User: The target is a TfoX N-terminal domain-containing protein from Pseudomonadota: MAFDEGLAERLRDEFRERHDIAEKRMFGGLAFMLHGHMCVGIVDDTLVVRVGAERYEEALRRAHARPMDFTGRPLTGFVMVAPPGFESDADLSRWVSRALRFNASLPPK

The starting antibody Fv, numbered sequentially along each chain, is: VH: QVQLQESGAGLVKPSETLSLTCGVAGGSMSGQFWSWIRQPPGKGLEWIGEIDDEGSTDYNPSLKSRVTISVDTSKSQFSLKLSSVTAADTAVYYCARLTSFFIFFPTIGYWGQGTLVTVSS VL: DIQMTQSPSILSASVGDRVTITCRASQSIDNLLAWYQQKPGKAPTLVIYDGYNLHSGVPSRFSGTESGTEFTLTISSLQPDDFATYYCQQYLDTPSTFGQGTKLEIK

Predicted starting complex, target first:
């Protein structure tokens, strides 16, 4: 298991006013679940953001964003963001907001 | 190469509890996710639920009130209990090891051979 | 729950034929779809994961493609060992759900 605890605390702070977020450890990463759907996550020092297919290409054009491609082909709708891309709290908050926007389009489980 | 083997009673009376154990050989249970899937005779597959090596579970909502999945890593086993069974619960039951090709979205990598459980009075 | 609709239910074909089987999700599942092969009396075995990646040891005549919520399994030149029932599965959200199956029969 390997995920940056400092980033985890920063995400907990982003969600501090929410009561509908659950954390789930999965295969060495940490996922933040909202209404039963993966919202954001952490693998090593990298932020994973679920933005959905519609806004995927736009999100990939952002600095320090890259495809989630552990299998050699990208998982559409998921963006990995390197640490410079969320260094400031404002940048982290913007990524979290993109994930929350997509999550709002999903039916609750 | 991991090997999975289901065991338990093949006949269960209505209203009683179906109980199965999956023995795991050829690999560690540590860091792995495990699942039960069932297939009624001549029909499709239904995911029952899953469990990690720390005992955290996720169940099919259609079965959640009646299902318990447990893990015992010291015995290299995990188990299924399904209470208050009816004829609709007659199926081949498969245990499985999950695999994650993407870190957050596990799917079934290895299946047991399956065991038929018949619910009949 | 995400519904997976598979077609056809039964497909008759001859050795050497190119066959296609389709699975449609009721909502977006990105590419988190697997295909399984099941022979009578046996457990399913994984063929394709993530919509288009071949699982280890699967012959290259198998391929997967996707367009939106529609996923296709193709066998380019059918062999005797390929006659089986095929299931798709979505694993984006729980409960994980399967298609109803396609039985591929010898003509």
């Amino acid at each position: 298991m390997a995920f940056d605890e400092g980033l985890a605390e920063r995400l907990r702070d982003e969600f501090r006013e929410r009561h509908d977020i659950a954390e789930k450890r999965m295969f060495g990463g940490l996922a933040f679940m909202l209404h039963g759907h993966m919202c954001v996550g952490i693998v090593d020092d990298t932020l994973v953001v679920r933005v959905g297919a519609e806004r995927y290409e736009e999100a990939l054009r952002r600095a320090h964003a890259r495809p989630m491609d552990f299998t050699g082909r990208p998982l559409t709708g998921f963006v990995m963001v390197a640490p410079p891309g969320f260094e400031s709290d404002a940048d982290l908050s913007r990524w979290v907001s993109r994930a929350l926007r997509f999550n709002a389009s999903l039916p609750p489980k | 190469q991991v090997q999975l083997q289901e065991s338990g009673a093949g006949l269960v009376k209505p209203s009683e509890t179906l109980s199965l154990t999956c023995g795991v050989a050829g690999g560690s249970m540590s860091g792995q996710f495990w699942s039960w899937i069932r297939q009624p005779p001549g029909k499709g597959l239904e995911w029952i639920g899953e469990i990690d090596d720390e005992g955290s579970t996720d169940y099919n909502p259609s079965l959640k009130s009646r299902v318990t999945i447990s893990v015992d890593t010291s015995k290299s086993q995990f188990s299924l209990k399904l209470s208050s069974v009816t004829a609709a619960d007659t199926a081949v039951y498969y245990c499985a090891r999950l695999t994650s090709f993407f870190i957050f979205f596990p799917t079934i990598g290895y299946w047991g051979q399956g065991t038929l459980v018949t619910v009949s009075s | 729950d995400i519904q997976m609709t598979q077609s056809p239910s039964i497909l008759s074909a001859s050795v050497g034929d190119r066959v296609t089987i389709t699975c449609r999700a009721s909502q977006s599942i990105d590419n988190l779809l697997a295909w399984y092969q099941q022979k009578p009396g046996k457990a399913p075995t994984l063929v394709i994961y993530d919509g288009y990646n071949l699982h280890s040891g699967v012959p290259s005549r198998f391929s997967g493609t996707e367009s939106g919520t529609e996923f296709t399994l193709t066998i380019s030149s059918l062999q005797p060992d390929d006659f089986a029932t095929y299931y798709c599965q979505q694993y984006l959200d729980t409960p994980s759900t399967f298609g109803q199956g396609t039985k591929l029969e010898i003509k």

All structures here are modeled, so every effect on binding is a prediction rather than a measurement.

What does heavy-chain F33S do together with light-chain D50E and N53D?

Advisor: This candidate is computed to be neutral, so the starting design remains the parent sequence. Heavy-chain F33 in CDR-H1 rests against target M26 and F27, whereas serine only grazes F27. Both CDR-L2 positions stay marginal to target T71. The lost ring may be dispensable, though the other mutations could mask a cost.

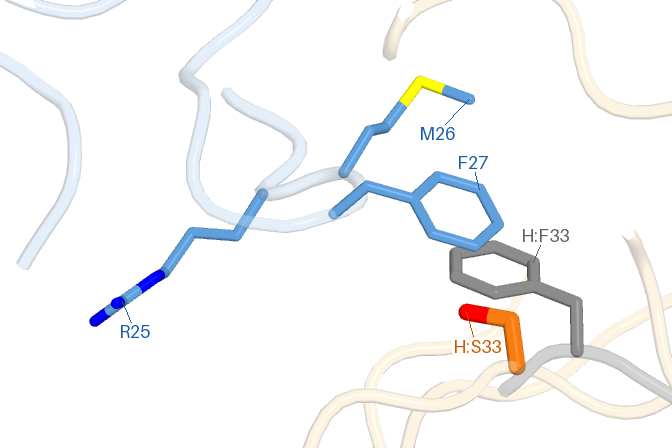
Heavy-chain F33S beside target R25, M26 and F27, with the old side chain gray, the new one orange and the target blue. Here and below, any dashes link polar atoms that lie close in one sampled model; only those that persist from model to model count as bonds in the text.

User: What about heavy-chain I103M and F104R?

Advisor: They bring a large predicted loss. In the parent's CDR-H3, I103 contacts target F27, V43 and F70, while F104 fills a hydrophobic patch including target M26, L30, M38 and V48. The candidate cannot be placed reliably. Burying arginine's charge is a plausible cause, but neither mutation is isolated.

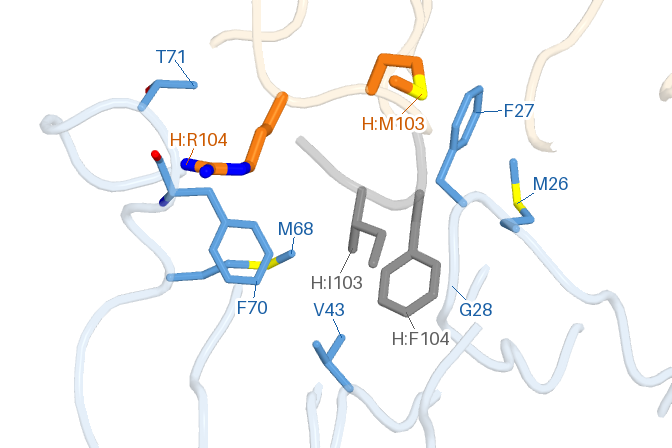
Heavy-chain I103M and F104R overlaid on the parent's pose, near target M26, F27, V43 and F70.

User: How do light-chain L32I, L92Y and T94Q fare?

Advisor: The combination is computed to be unfavorable. In CDR-L1, isoleucine gives up leucine's contact with target L75. In CDR-L3, Y92 keeps target F78 and hydrogen-bonds to R50, while Q94 trades a bond to target K109 for one to K24. The new polar contacts may not repay what is lost.

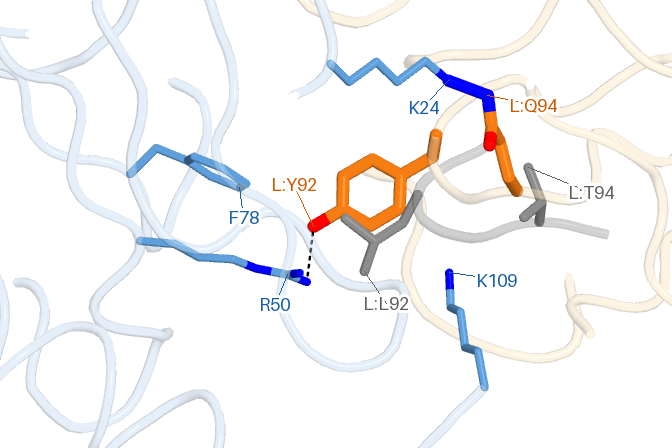
Light-chain L92Y and T94Q with target K24, R50, F78 and K109.

User: And heavy-chain P106I with light-chain D30F?

Advisor: The result is a predicted loss. Heavy-chain P106 in CDR-H3 lies against target M26 and F27, and light-chain D30 in CDR-L1 against target L75 and T76. Both replacements are bulkier, but the candidate's pose is too uncertain to show whether either crowds the target.

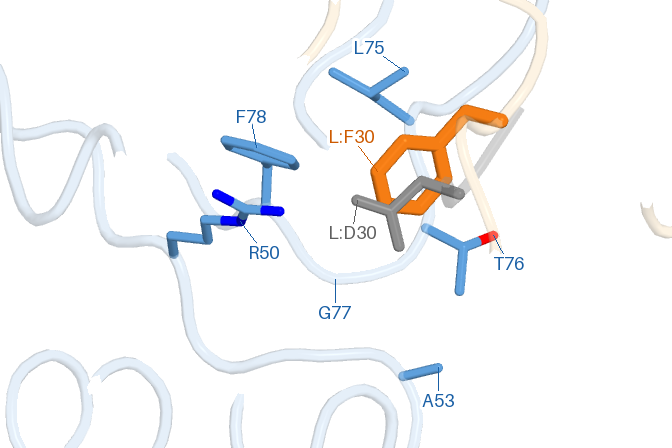
Light-chain D30F near target R50, L75, T76 and F78.

User: What happens with heavy-chain I103G plus light-chain D30Y and D93F?

Advisor: This is computed to be strongly unfavorable, and no dependable pose emerges. Glycine removes the side chain that meets target F27, V43 and F70. Phenylalanine cannot reproduce light-chain D93's hydrogen bond to target H37 or salt bridge to K109, and tyrosine adds bulk near target L75. Any of these could contribute.

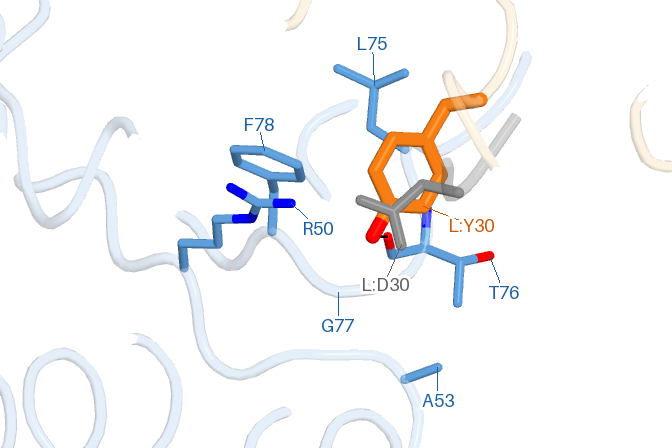
Light-chain D30Y near target R50, L75, T76 and F78.

User: What does light-chain N31Y do alone?

Advisor: It gives a predicted gain and enters the parent sequence. This CDR-L1 asparagine only brushes target P74 and L75. Tyrosine lies against target R73 and L75 and hydrogen-bonds to the R73 backbone, while light-chain D30 gains a bond to the target T76 backbone. A long ring with a polar tip seems to suit this loop's nonpolar surface and exposed backbone.

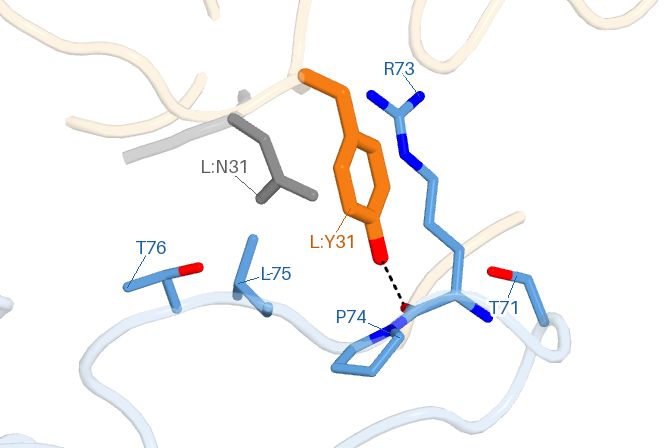
Light-chain N31Y beside target R73, P74, L75 and T76.

User: And light-chain P95H?

Advisor: Predicted binding is essentially unchanged, so proline stays. Either residue at this CDR-L3 position only skims target K109. Elsewhere, heavy-chain F104 gains a backbone hydrogen bond with target F27 while CDR-H3 sheds some packing, shifts that may offset each other.

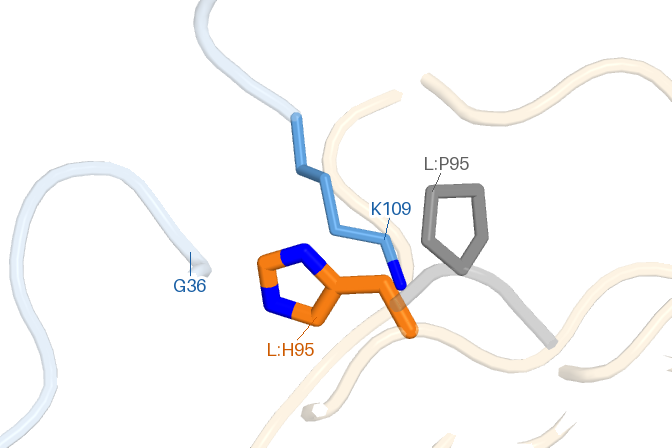
Light-chain P95H with target G36 and K109.

User: How about light-chain D50Q, D93V and P95D?

Advisor: Together they produce a predicted loss. Light-chain Q50 gains hydrogen bonds to target T71 and R73, and D95 pairs with target K109. However, valine forfeits D93's bond to target H37 and its salt bridge, which in this parent goes to R50. Light-chain Y31 also loses its bond to target R73. These losses may outweigh the additions.

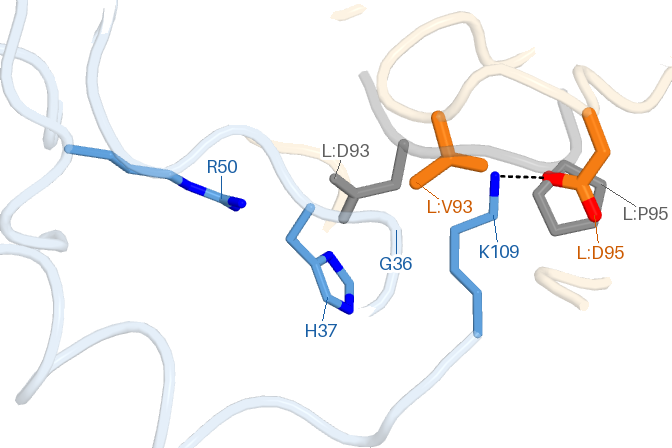
Light-chain D93V and P95D near target H37, R50 and K109.

User: What comes of heavy-chain F33H?

Advisor: It is computed to be neutral and is not kept. Histidine retains packing against target M26 and F27 and bonds to the F27 backbone. Its contact with target R25 lapses, as does heavy-chain D53's salt bridge there, suggesting an even trade.

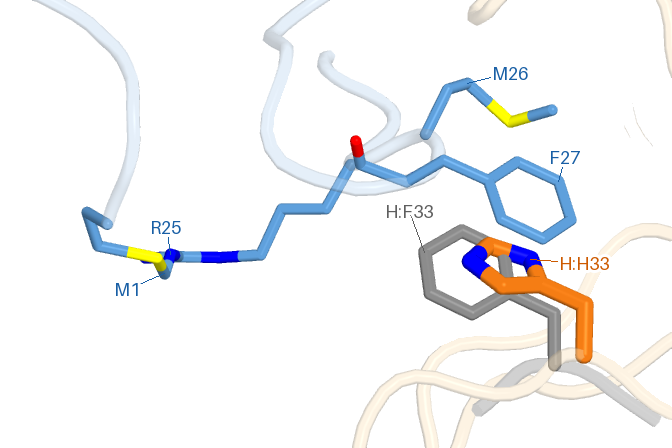
Heavy-chain F33H with target M1, R25, M26 and F27.

User: What about heavy-chain D52Q and T99Y with light-chain D93W?

Advisor: A large predicted loss follows. Q52 in CDR-H2 bonds to the target R25 backbone, but heavy-chain D53 loses its salt bridge to R25. Heavy-chain position 99 stays peripheral to target F27. Tryptophan replaces light-chain D93's polar bonds to target H37 and R50 with packing alone. Lost charge pairing is a possible explanation.

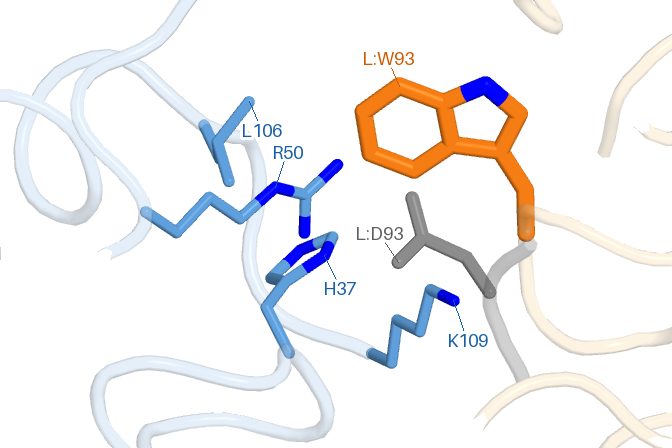
Light-chain D93W among target H37, R50, L106 and K109.

User: How does heavy-chain S100G fare?

Advisor: The prediction hardly moves, and the parent sequence stands. This CDR-H3 serine touches target F27, which glycine scarcely reaches, so that contact appears to contribute little.

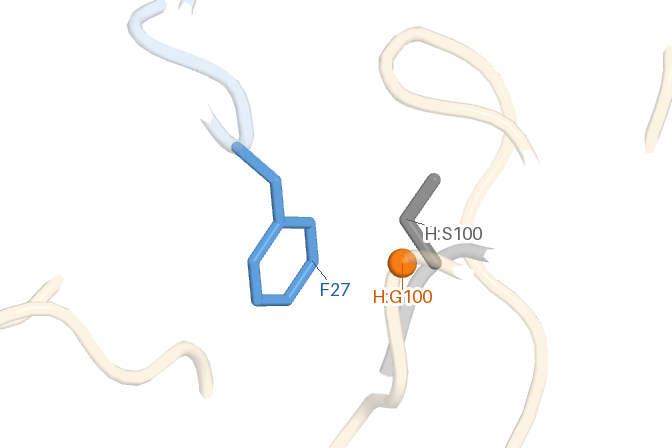
Heavy-chain S100G beside target F27.

User: And heavy-chain S100R?

Advisor: Arginine is computed to be unfavorable. It still meets target F27, but heavy-chain P106 loses contact with target M26. Since glycine is tolerated, the likely problem is added bulk or charge beside a hydrophobic surface.

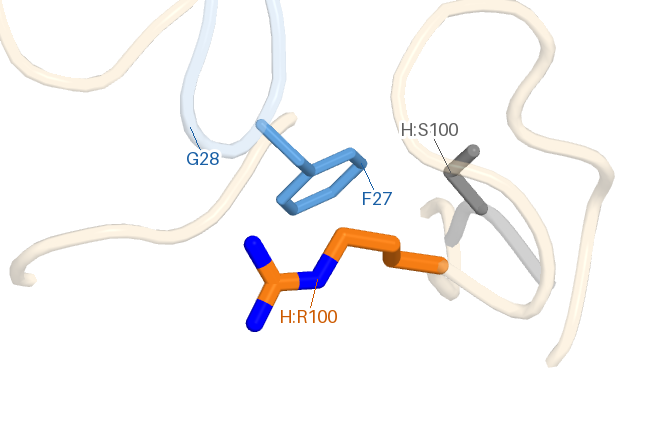
Heavy-chain S100R beside target F27 and G28.

User: What do heavy-chain E54R and light-chain D30E do?

Advisor: They yield a predicted gain, and both join the parent sequence. The contacts do not explain it. In CDR-H2, arginine still touches target R25 but replaces a salt bridge with neighboring like charges. Light-chain E30 keeps contact with target L75 and T76 but loses the bond to the T76 backbone. Neither mutation can be credited separately.

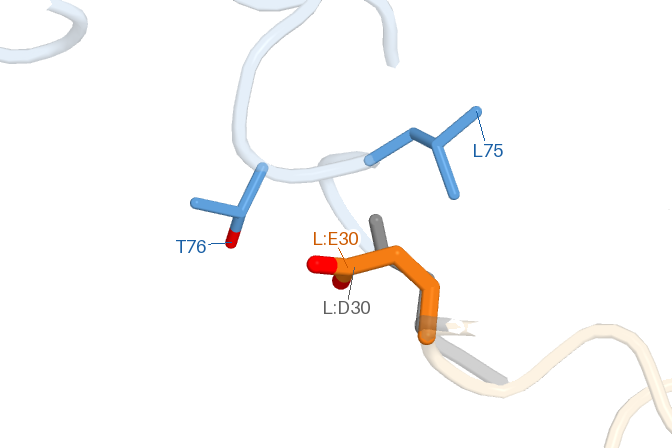
Light-chain D30E with target L75 and T76.

User: What does heavy-chain S100G do in this parent?

Advisor: Again it is computed to be neutral, and serine stays. Contact with target F27 fades, and light-chain T94 loses a hydrogen bond to the target G36 backbone, apparently at little cost.

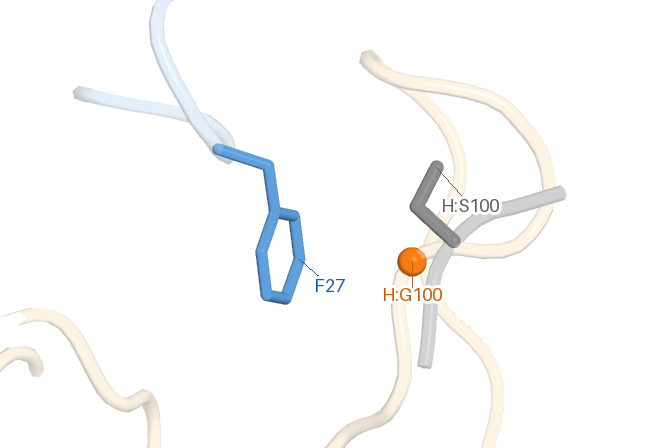
Heavy-chain S100G next to target F27.

User: And heavy-chain F33H in this parent?

Advisor: There is no appreciable predicted change, so phenylalanine remains. Histidine leaves target R25 but still covers M26 and F27, this time without a hydrogen bond. Either ring seems adequate.

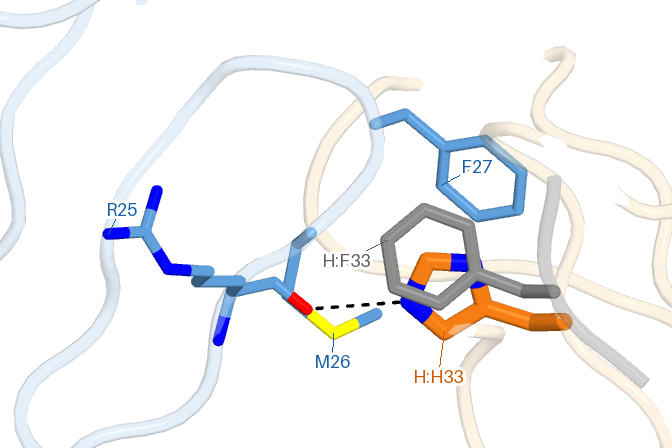
Heavy-chain F33H next to target R25, M26 and F27.

User: What if heavy-chain F33H comes with heavy-chain F102I and light-chain L92M?

Advisor: That candidate is computed to be favorable and becomes the parent sequence. Heavy-chain H33 covers target M26 and F27 and bonds to the F27 backbone. In CDR-H3, F102's packing against target M68, F70 and L75 gives way to glancing contacts from isoleucine. Light-chain M92 keeps leucine's contact with target F78, while D93 loses its bond to target H37.

Because F33H alone is neutral, the gain presumably needs at least one of the other mutations. Flexible methionine might fit better against F78, but the contacts offer no clear explanation.

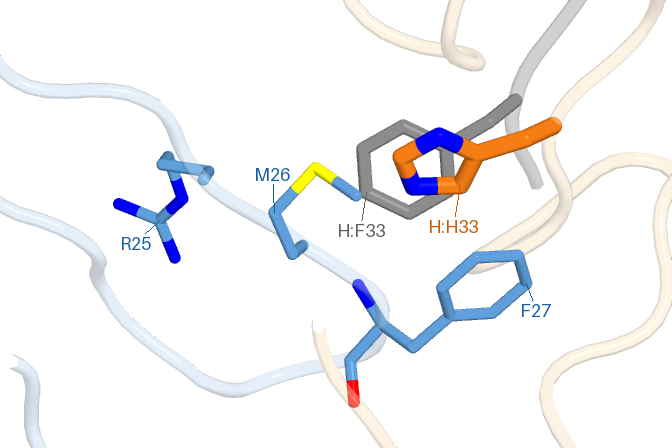
Heavy-chain F33H alongside target R25, M26 and F27.

User: How about heavy-chain D52G and P106S?

Advisor: The pair gives a predicted loss. Glycine drops a faint contact with target R25. Serine keeps target F27 but loses M26, as does heavy-chain I103. Proline's rigid ring may hold CDR-H3 in shape, which would also fit the P106I candidate, though neither replacement appears alone.

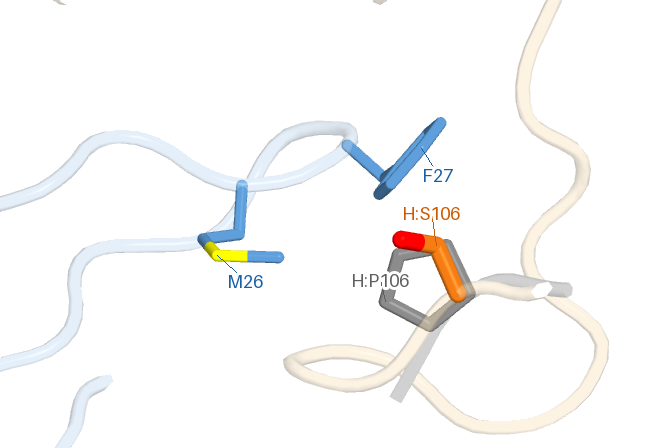
Heavy-chain P106S with target M26 and F27.

User: Which design is best overall, and what does this target want from a binder?

Advisor: The best carries heavy-chain F33H, E54R and F102I with light-chain D30E, N31Y and L92M, for a large predicted gain over the start.

Its sequence is: VH: QVQLQESGAGLVKPSETLSLTCGVAGGSMSGQHWSWIRQPPGKGLEWIGEIDDRGSTDYNPSLKSRVTISVDTSKSQFSLKLSSVTAADTAVYYCARLTSFIIFFPTIGYWGQGTLVTVSS VL: DIQMTQSPSILSASVGDRVTITCRASQSIEYLLAWYQQKPGKAPTLVIYDGYNLHSGVPSRFSGTESGTEFTLTISSLQPDDFATYYCQQYMDTPSTFGQGTKLEIK

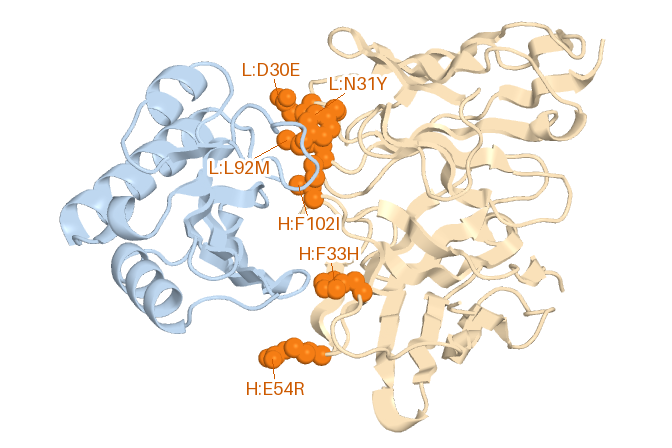
The final complex, with the target pale blue, the binder pale orange and side chains that differ from the start as orange spheres.

The predictions favor a hydrophobic CDR-H3. Heavy-chain I103 and F104 cover the target patch around M26, F27 and V43, F105 meets target L75 and F78, and P106 probably supports the loop. Heavy-chain position 100 does best small, while position 33 accepts phenylalanine or histidine.

On the light chain, the clearest preference is tyrosine at position 31, against the target's R73 to L75 loop. The best design also has acidic light-chain residues at 30 and 93, nonpolar L32 and M92 against target L75 and F78, and T94 hydrogen-bonded to target K109.

The predictions argue against arginine at heavy-chain 100. Less certainly, because these mutations come in groups, they disfavor charge at heavy-chain 104, losing heavy-chain I103 or P106, aromatic residues at light-chain 30, and hydrophobic replacements for light-chain D93 beside the target's basic R50 and K109.